A site made of a β-strand edge and its neighbouring helices and loops poses two chemical problems at once. The strand offers backbone groups that need precisely aligned hydrogen-bond partners, while the surrounding surface mixes nonpolar side chains with charged ones. Such a site occurs on flavodoxin from Veillonellaceae, here the target of a 63-residue minibinder. All structures and binding effects described below are inferred by computation, not observed in experiments.

Target sequence: MKTIVVYSSYTGKTKGIAEAVAKGIGENISCVSLDEIPTDIASYDCVFFGCYIESGFIDGRSQEVLKTLTNKKIALFVTMWIGPYSDDIAKRLRRIVEFLPQGCQIVGTYITPVDDAAGDQQEREHRLAADFAANTMHRLLSTT

Starting binder: MKELINAWGPSKEGSIIFRIWDTGKVIVITKNLDGEELSKKVYKMSEEKAAKFLDKKAKEALQ

This is the structural model for those sequences.
């Protein structure tokens, strides 16, 4: 299962989560921003895709990259505003999925709230990101 | 049986995990800060109800 981590990050929070995701997947996993996507992206079987929704939807560059990920297993990690008046989580996730070409399969989703997490709280979010990634990879490698 | 959603998130107690299948099976797992399972609840509901249930539970857990 050839796997890469791709992220879009505004404040650095999604980048930190992406690095924890890569560690959870295994050794020598590439963790790249939207500007660093390798030219051989088509050879990857699985993409962990990270993005950020503050008040509207994901950024346009993320949308354009998602449209190019043909025939992939996709795991999402999304930092999003969550509160009493926020839009429905399932609706926002479905909108992201709608950018993916046919042949993609969503294999897992990790959701973190937009917050000021630091210290121990940030460490727990990163540990959970790594656990999510390891569990997702284990499920994918164990499927027959 | 096709798994539609496998969604993870932090909570005040640790973490919460939702698994939803096209058969209407829903599993909600909660864990403490050390990663130990606190609960595992199994439900049967329509896909539409499952999506709304996820939204409700995630908002409760993340606030």
């Amino acid at each position: 299962m050839k796997t890469i981590v791709v992220y879009s990050s505004y404040t650095g929070k999604t980048k930190g989560i992406a690095e924890a995701v890569a560690k959870g997947i295994g050794e020598n996993i590439s963790c790249v921003s939207l500007d660093e996507i390798p030219t051989d992206i088509a050879s990857y079987d699985c993409v962990f895709f990270g993005c950020y929704i503050e008040s509207g939807f994901i950024d346009g560059r993320s949308q354009e990259v998602l449209k190019t990920l043909t025939n992939k297993k996709i795991a999402l990690f999304v930092t999003m505003w969550i509160g009493p008046y926020s839009d429905d989580i399932a609706k926002r996730l479905r909108r992201i999925v709608e950018f993916l070409p046919q042949g993609c399969q969503i294999v897992g989703t990790y959701i973190t709230p937009v917050d000021d997490a630091a210290g121990d709280q940030q460490e727990r979010e990163h540990r959970l990101a790594a656990d999510f990634a390891a569990n997702t990879m284990h499920r994918l490698l164990s499927t027959t | 049986m096709k798994e539609l959603i496998n969604a993870w998130g932090p909570s005040k107690e640790g973490s919460i995990i939702f698994r939803i299948w096209d058969t209407g099976k829903v599993i909600v797992i909660t864990k403490n800060l050390d990663g130990e399972e606190l609960s595992k609840k199994v439900y049967k509901m329509s896909e539409e109800k499952a999506a709304k249930f996820l939204d409700k539970k995630a908002k409760e857990a993340l606030q």

In the starting model, the binder's first strand pairs with the target's, Asn6 bonding backbone to backbone with Thr109, and Trp8 with Thr109 and Ile111. The binder's helix lies against target Ile82, Asp88 and Ile89, and its loop residue Leu33 meets target Arg124. Each mutant is made from the best design so far, called the reference, and compared with it. All edits are in the binder.

W8M replaces the first-strand tryptophan, whose ring rests against target Tyr110, Asp131, Phe132 and Asn135. The mutant outperforms the starting design in silico and becomes the reference. Met8 preserves the strand pairing and the contacts with Tyr110 and Phe132, but exchanges Asp131 and Asn135 for target Leu128. Binder Pro10 also leaves target Pro113. A slender, flexible thioether probably fits this nonpolar patch more easily than a broad, rigid indole.

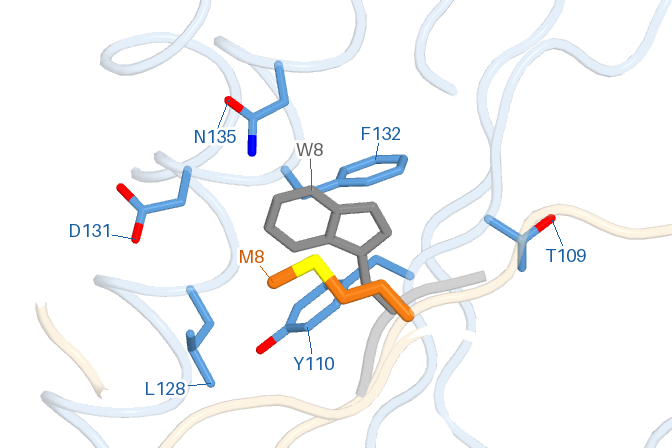
W8M beside target Thr109, Tyr110, Leu128, Asp131, Phe132 and Asn135, with the old side chain gray, the new one orange and the target's residues blue. Each close-up shows one of several predicted models, with close polar atoms joined by dashes; a bond that most other predictions lack is treated as absent in the text.

The next mutant combines A7D, S11D and D55I. Ala7 grazes target Leu93, Thr109 and Ile111, and Ser11 grazes target Arg124. Asp55, on the helix, lies against the like-charged target Asp88 and hydrogen-bonds to the backbone of Ile89. In silico, the combination underperforms by a wide margin. No reliable complex emerges, so there are no new contacts to read. A carboxylate beside Leu93 and Ile111 could be costly to desolvate, though any of the edits may contribute.

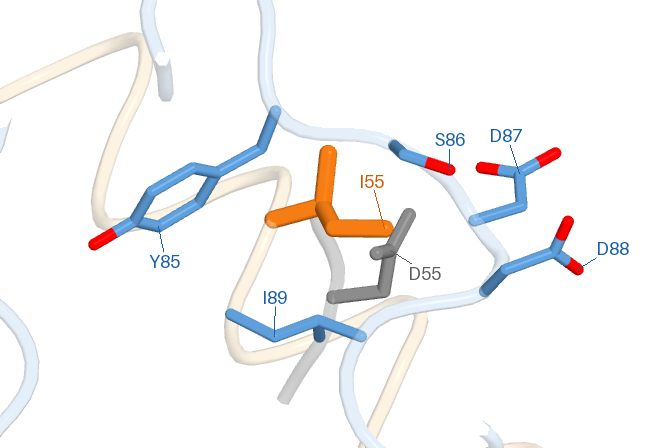
D55I with target Tyr85, Ser86, Asp87, Asp88 and Ile89.

A51F enlarges a helix residue that only just reaches target Ala90. This mutant performs about level with the reference in silico and is not retained. Phe51 does settle against target Ala90 and Arg94, but the added contact brings no clear predicted benefit in this setting.

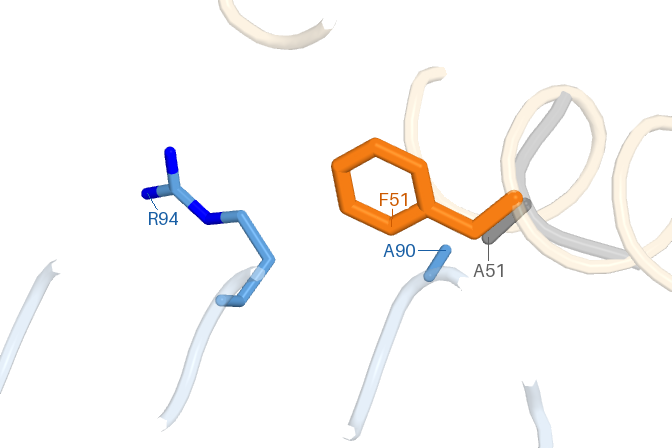
A51F with target Ala90 and Arg94.

I5T and P10Q put polar groups on the first strand, where Ile5 touches target Ala90 and Pro10 touches target Thr112. The pair heavily underperforms in silico, leaving the binder's placement uncertain. Threonine offers less nonpolar surface and glutamine lifts proline's restraint on the backbone, and either change might loosen the strand.

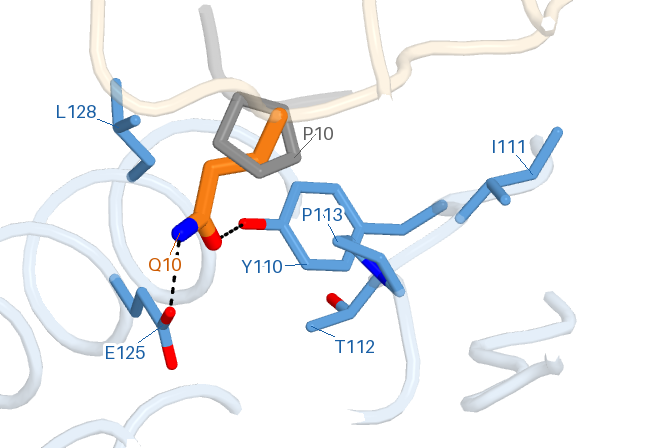
P10Q among target Tyr110, Ile111, Thr112, Pro113, Glu125 and Leu128.

M8Y, G9Y and D55H each introduce a ring. Met8 lies among target Tyr110, Leu128 and Phe132, Gly9 skims Tyr110 and Ile111, and binder Asp55 meets target Asp88 and Ile89. The mutant underperforms severely in silico and has no dependable bound arrangement. Adjacent tyrosines may crowd the paired strands, but their effect cannot be separated from that of the histidine.

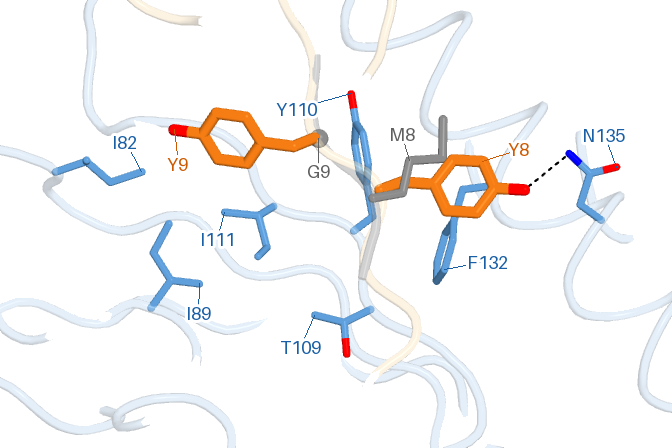
M8Y and G9Y with target Ile82, Ile89, Thr109, Tyr110, Ile111, Phe132 and Asn135.

M8I, P10F and L33W change shape while remaining hydrophobic. Met8 occupies the patch around target Phe132, and Pro10 rests on target Thr112. Leu33 touches target Arg124 and Leu128 and bonds through its backbone to Arg127. Together the edits underperform greatly in silico, and the model cannot place the binder with confidence. Nonpolar character alone seems insufficient, perhaps because branching or bulk disturbs the fit.

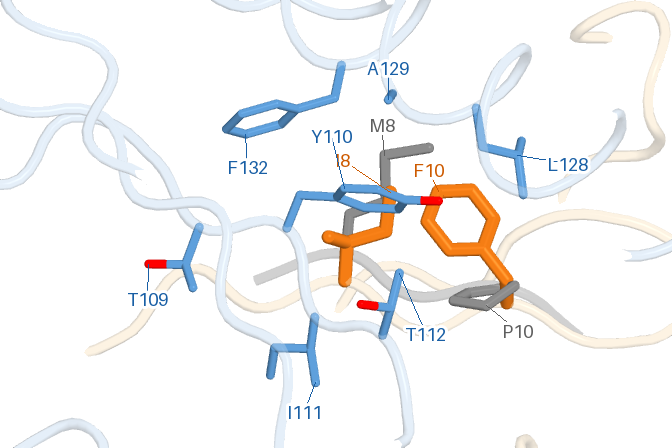
M8I and P10F, overlaid on the reference pose, near target Thr109, Tyr110, Ile111, Thr112, Leu128, Ala129 and Phe132.

P10V alters the proline against target Thr112, while I29T alters a third-strand residue with no lasting target contact. The result underperforms far below the reference in silico. Without a credible complex, the cause remains open: valine may not hold the backbone as proline does, or threonine may affect the binder's own fold.

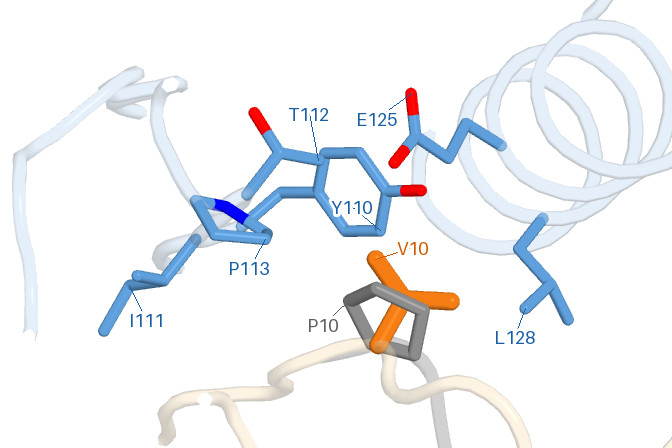
P10V with target Tyr110, Ile111, Thr112, Pro113, Glu125 and Leu128.

M8W restores tryptophan where methionine meets target Tyr110, Leu128 and Phe132, and S46P changes a loop residue that has no steady partner on the target. In silico this mutant underperforms sharply. The strands stay paired, but Trp8 again contacts target Asp131 and Asn135 in place of Leu128. Binder Leu33 loses Leu128 too, and binder Lys59 shifts from target Ile82 to Pro84. Uncovering Leu128 is a plausible cost, to which the new proline may add strain.

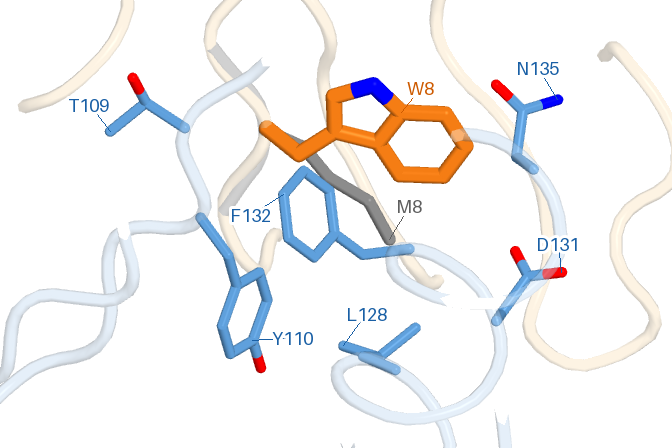
M8W with target Thr109, Tyr110, Leu128, Asp131, Phe132 and Asn135.

N6L, M8Q and S11E run along the first strand and into the following loop. Asn6 pairs with target Thr109, Met8 covers the patch around target Phe132, and Ser11 lightly touches target Arg124. The mutant strongly underperforms in silico, with no well-defined docking. Glutamine resembles methionine in length, but its amide may be poorly satisfied among nonpolar neighbours. The other edits could matter as much.

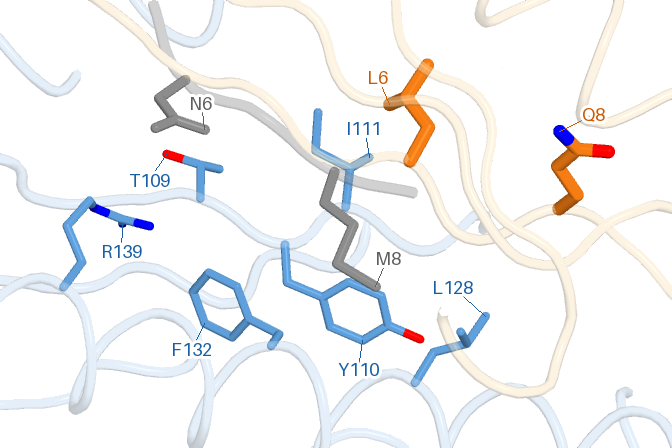
M8Q and N6L, overlaid on the reference pose, with target Thr109, Tyr110, Ile111, Leu128, Phe132 and Arg139.

I5V shortens the side chain touching target Ala90, and N6L accompanies it at the position paired with target Thr109. This pair underperforms substantially in silico. Leu6 keeps the backbone pairing and reaches target Gly108 and Arg139, but Val5 no longer holds Ala90. Elsewhere, binder Asp55 gains a bond to the Ala90 backbone and binder Leu33 loses target Leu128. The lost nonpolar packing may outweigh the additions.

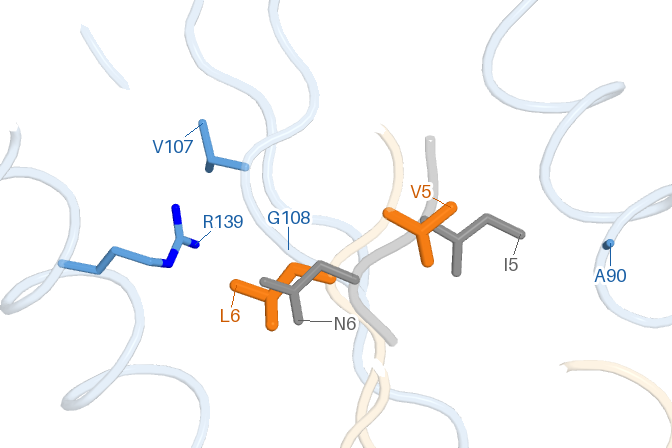
N6L and I5V with target Ala90, Val107, Gly108 and Arg139.

I16K, N32T and L54F fall in the second strand, a loop and the helix, respectively. Ile16 and Asn32 make no persistent target contact, whereas Leu54 leans on target Ile89. The mutant outperforms the reference in silico, and all three edits are carried forward. Phe54 spans target Ile89, Ala90 and Leu93. Binder Asp55 gains a bond to the Ala90 backbone and binder Leu62 reaches target Pro113, although the Leu33 backbone loses its bond to target Arg127. Broader coverage of the nonpolar helix surface is a likely explanation, but Phe54 is not tested alone.

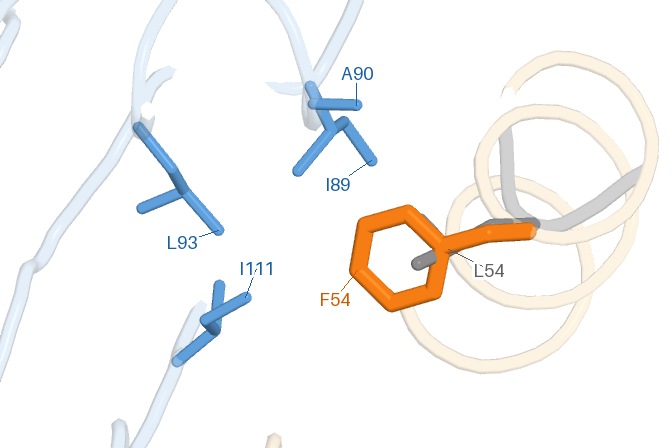
L54F with target Ile89, Ala90, Leu93 and Ile111.

M8L, made by itself, exchanges the methionine against target Tyr110, Leu128 and Phe132 for a residue of similar volume. It underperforms dramatically in silico, and no trustworthy pose remains. Since both residues are hydrophobic, shape is the probable cause: leucine is shorter and branched, and may be unable to follow methionine's path.

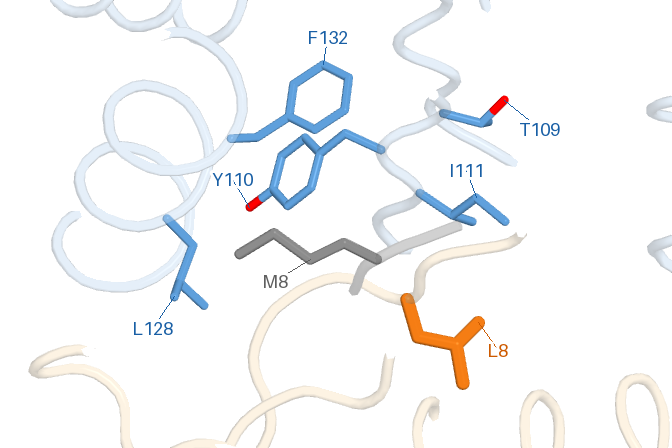
M8L, overlaid on the reference pose, with target Thr109, Tyr110, Ile111, Leu128 and Phe132.

S11Q, L33Y and K59Q involve both flanks of the paired strands. In the current reference, the Ser11 backbone bonds to target Arg124, Leu33 lies against target Arg124, Arg127 and Leu128, and Lys59 bonds to the backbone of target Pro84. By a large margin, the mutant underperforms in silico. Its position on the target is unresolved, so crowding by tyrosine and loss of the lysine's charge are only candidate causes.

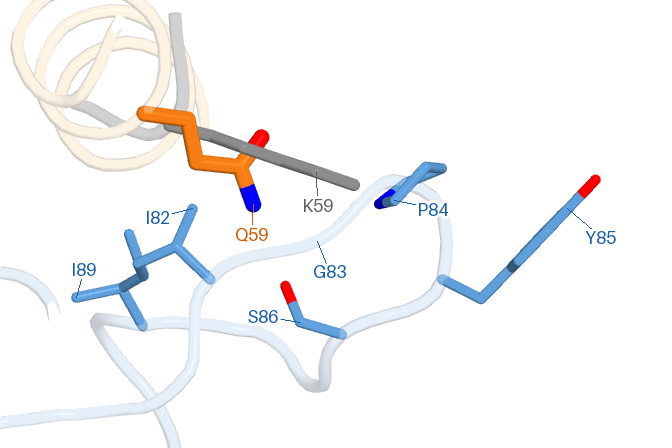
K59Q, overlaid on the reference pose, with target Ile82, Gly83, Pro84, Tyr85, Ser86 and Ile89.

S11E alone changes the loop serine whose backbone bonds to target Arg124. In silico it underperforms severely, yielding no convincing complex. Glutamate might be expected to attract arginine, and the contacts do not explain the loss. A small, uncharged residue may suit this loop, which would agree with the mutants that carry aspartate or glutamine here.

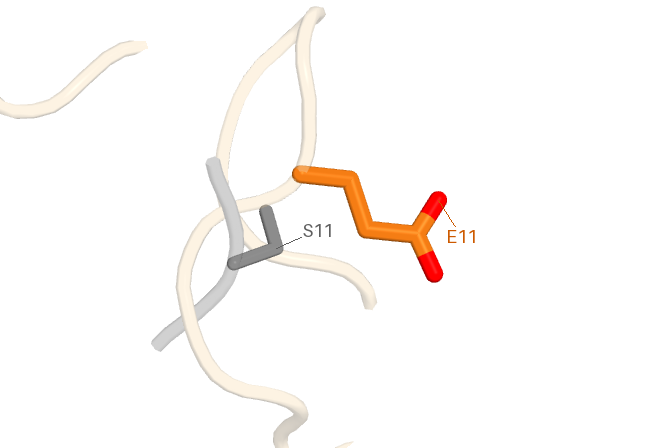
S11E, overlaid on the reference pose, with no target residue near enough to be drawn.

M8L and A51F now appear together, replacing the methionine on target Tyr110, Leu128 and Phe132 and the alanine that brushes target Ala90. The combination greatly underperforms in silico. Leu8 retains the strand pairing and both aromatic neighbours but misses Leu128. Phe51 only skims target Ala90 and Arg94, and binder Leu62 leaves target Pro113. The missing Leu128 contact supports the idea that leucine lacks the necessary reach.

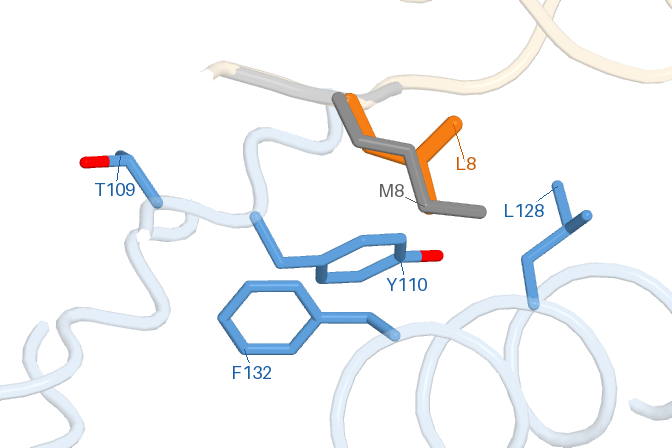
M8L with target Thr109, Tyr110, Leu128 and Phe132.

Another mutant joins N6T, D34Q and A58M. Asn6 pairs with target Thr109, the loop residue Asp34 forms a salt bridge with target Arg127, and Ala58 on the helix grazes target Ile89. It roughly matches the reference in silico, and its edits are not kept. Thr6 preserves the pairing and adds target Gly108, Met58 meets target Ile89 and Ile111, and Gln34 scarcely reaches Arg127. Binder Lys59 gains a bond to the backbone of target Asp87, while binder Asp55 loses its bond to target Ala90. New packing may be offsetting the lost salt bridge.

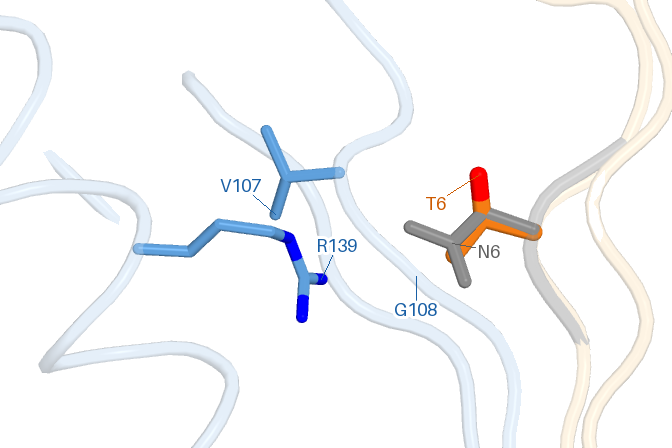
N6T with target Val107, Gly108 and Arg139.

I29T and A51F pair the third-strand position, which has no steady target contact, with the helix alanine at the edge of target Ala90. In silico the mutant outperforms the reference and replaces it. Phe51 lies against target Ala90 and Arg94, while Thr29 stays off the interface. Binder Lys59 gains a bond to the backbone of target Asp87 and a salt bridge with Asp88, as binder Pro10 and Leu62 release target Thr112 and Pro113, respectively. Both edits have appeared before without a gain, so the benefit seems to depend on context, perhaps a small repositioning of the helix that now carries Phe54.

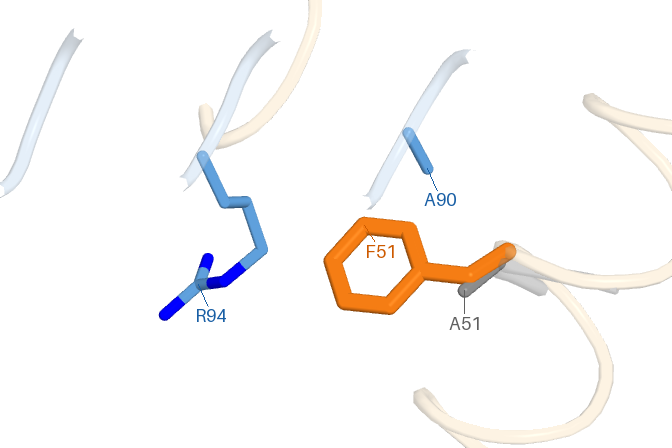
A51F beside target Ala90 and Arg94.

N6F and L33E replace the asparagine paired with target Thr109 and the leucine against target Arg124, Arg127 and Leu128. The mutant underperforms steeply in silico and cannot be reliably positioned. Despite the nearby positive charges, position 33 may be better served by nonpolar contact with Leu128 and the arginines' hydrocarbon stems. A bulky Phe6 could also be responsible.

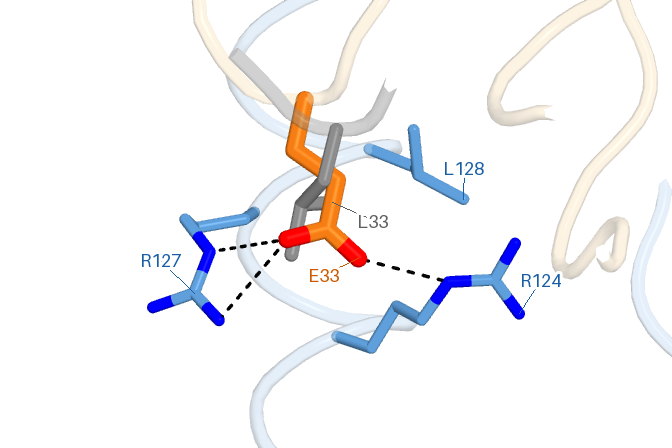
L33E with target Arg124, Arg127 and Leu128.

M8F places a phenyl ring where methionine meets target Tyr110, Leu128 and Phe132, and Q63R changes the terminal residue resting on target Ile82. Compared with the reference, this mutant underperforms heavily in silico. Phe8 keeps the same partners, while Arg63 makes only glancing contact with target Ile82 and Pro84. Binder Pro10 regains target Thr112, but binder Asp55 and Lys59 lose their bonds to the backbones of target Ala90 and Asp87, respectively. The contacts at position 8 do not explain the result, and either edit may have unsettled the helix.

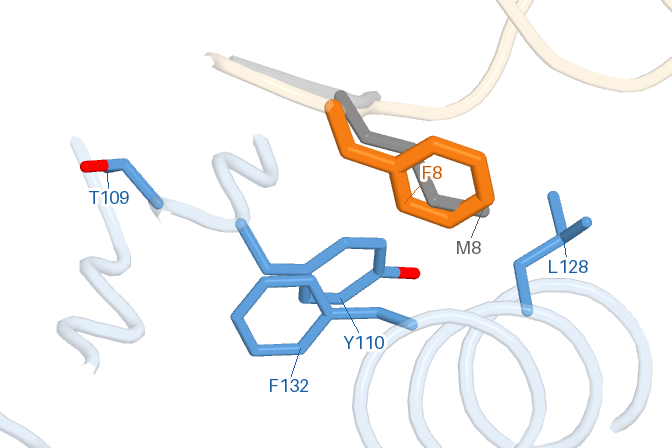
M8F with target Thr109, Tyr110, Leu128 and Phe132.

The best design overall carries W8M, I16K, I29T, N32T, A51F and L54F. It far outperforms the starting binder in silico, and its interface is predicted with confidence.

Final binder: MKELINAMGPSKEGSKIFRIWDTGKVIVTTKTLDGEELSKKVYKMSEEKAFKFFDKKAKEALQ

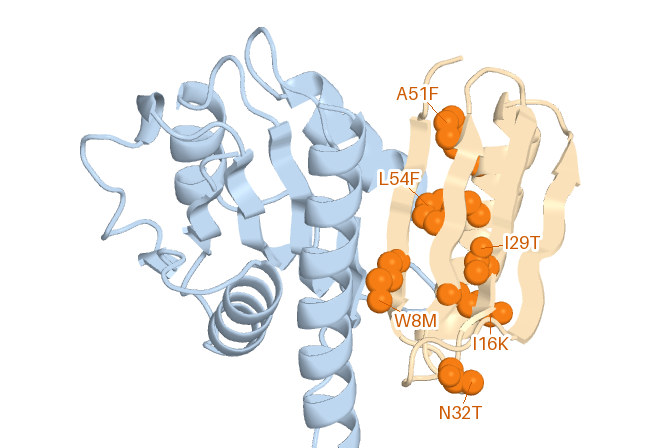
The whole final complex, with the target pale blue, the binder pale orange and the side chains that differ from the start as orange spheres.

The predictions favor a binder that pairs its backbone at positions 6 and 8 with target Thr109 and Ile111 and covers the surface on both sides. At position 8 they prefer methionine, whose flexible, unbranched chain reaches target Tyr110, Leu128 and Phe132. Binder Ser15 and Leu33 also cover Leu128, with the leucine extending across target Arg124 and Arg127, and binder Asp34 supplies a countercharge to Arg127.

On the binder's helix, the favored arrangement places aromatic rings at positions 51 and 54, over target Ile89, Ala90, Leu93 and Arg94, although each brings a predicted gain only alongside other edits. A lysine at position 59 complements target Asp88 and bonds to the backbone of Ser86 and Asp87. Binder Asp55 bonds to the backbone of target Ile89 and Ala90, and binder Leu62 and Gln63 cover target Ile82.

The clearest things to avoid, judging from single edits, are leucine or tryptophan at position 8 and glutamate at position 11. Combined edits argue more tentatively against other rings or polar groups at position 8, large hydrophobic residues at position 6, and replacing binder Ile5, Pro10, Leu33 or Asp55. Throughout, the predictions reward a side chain's fit to its surroundings more consistently than added bulk or a nearby opposite charge.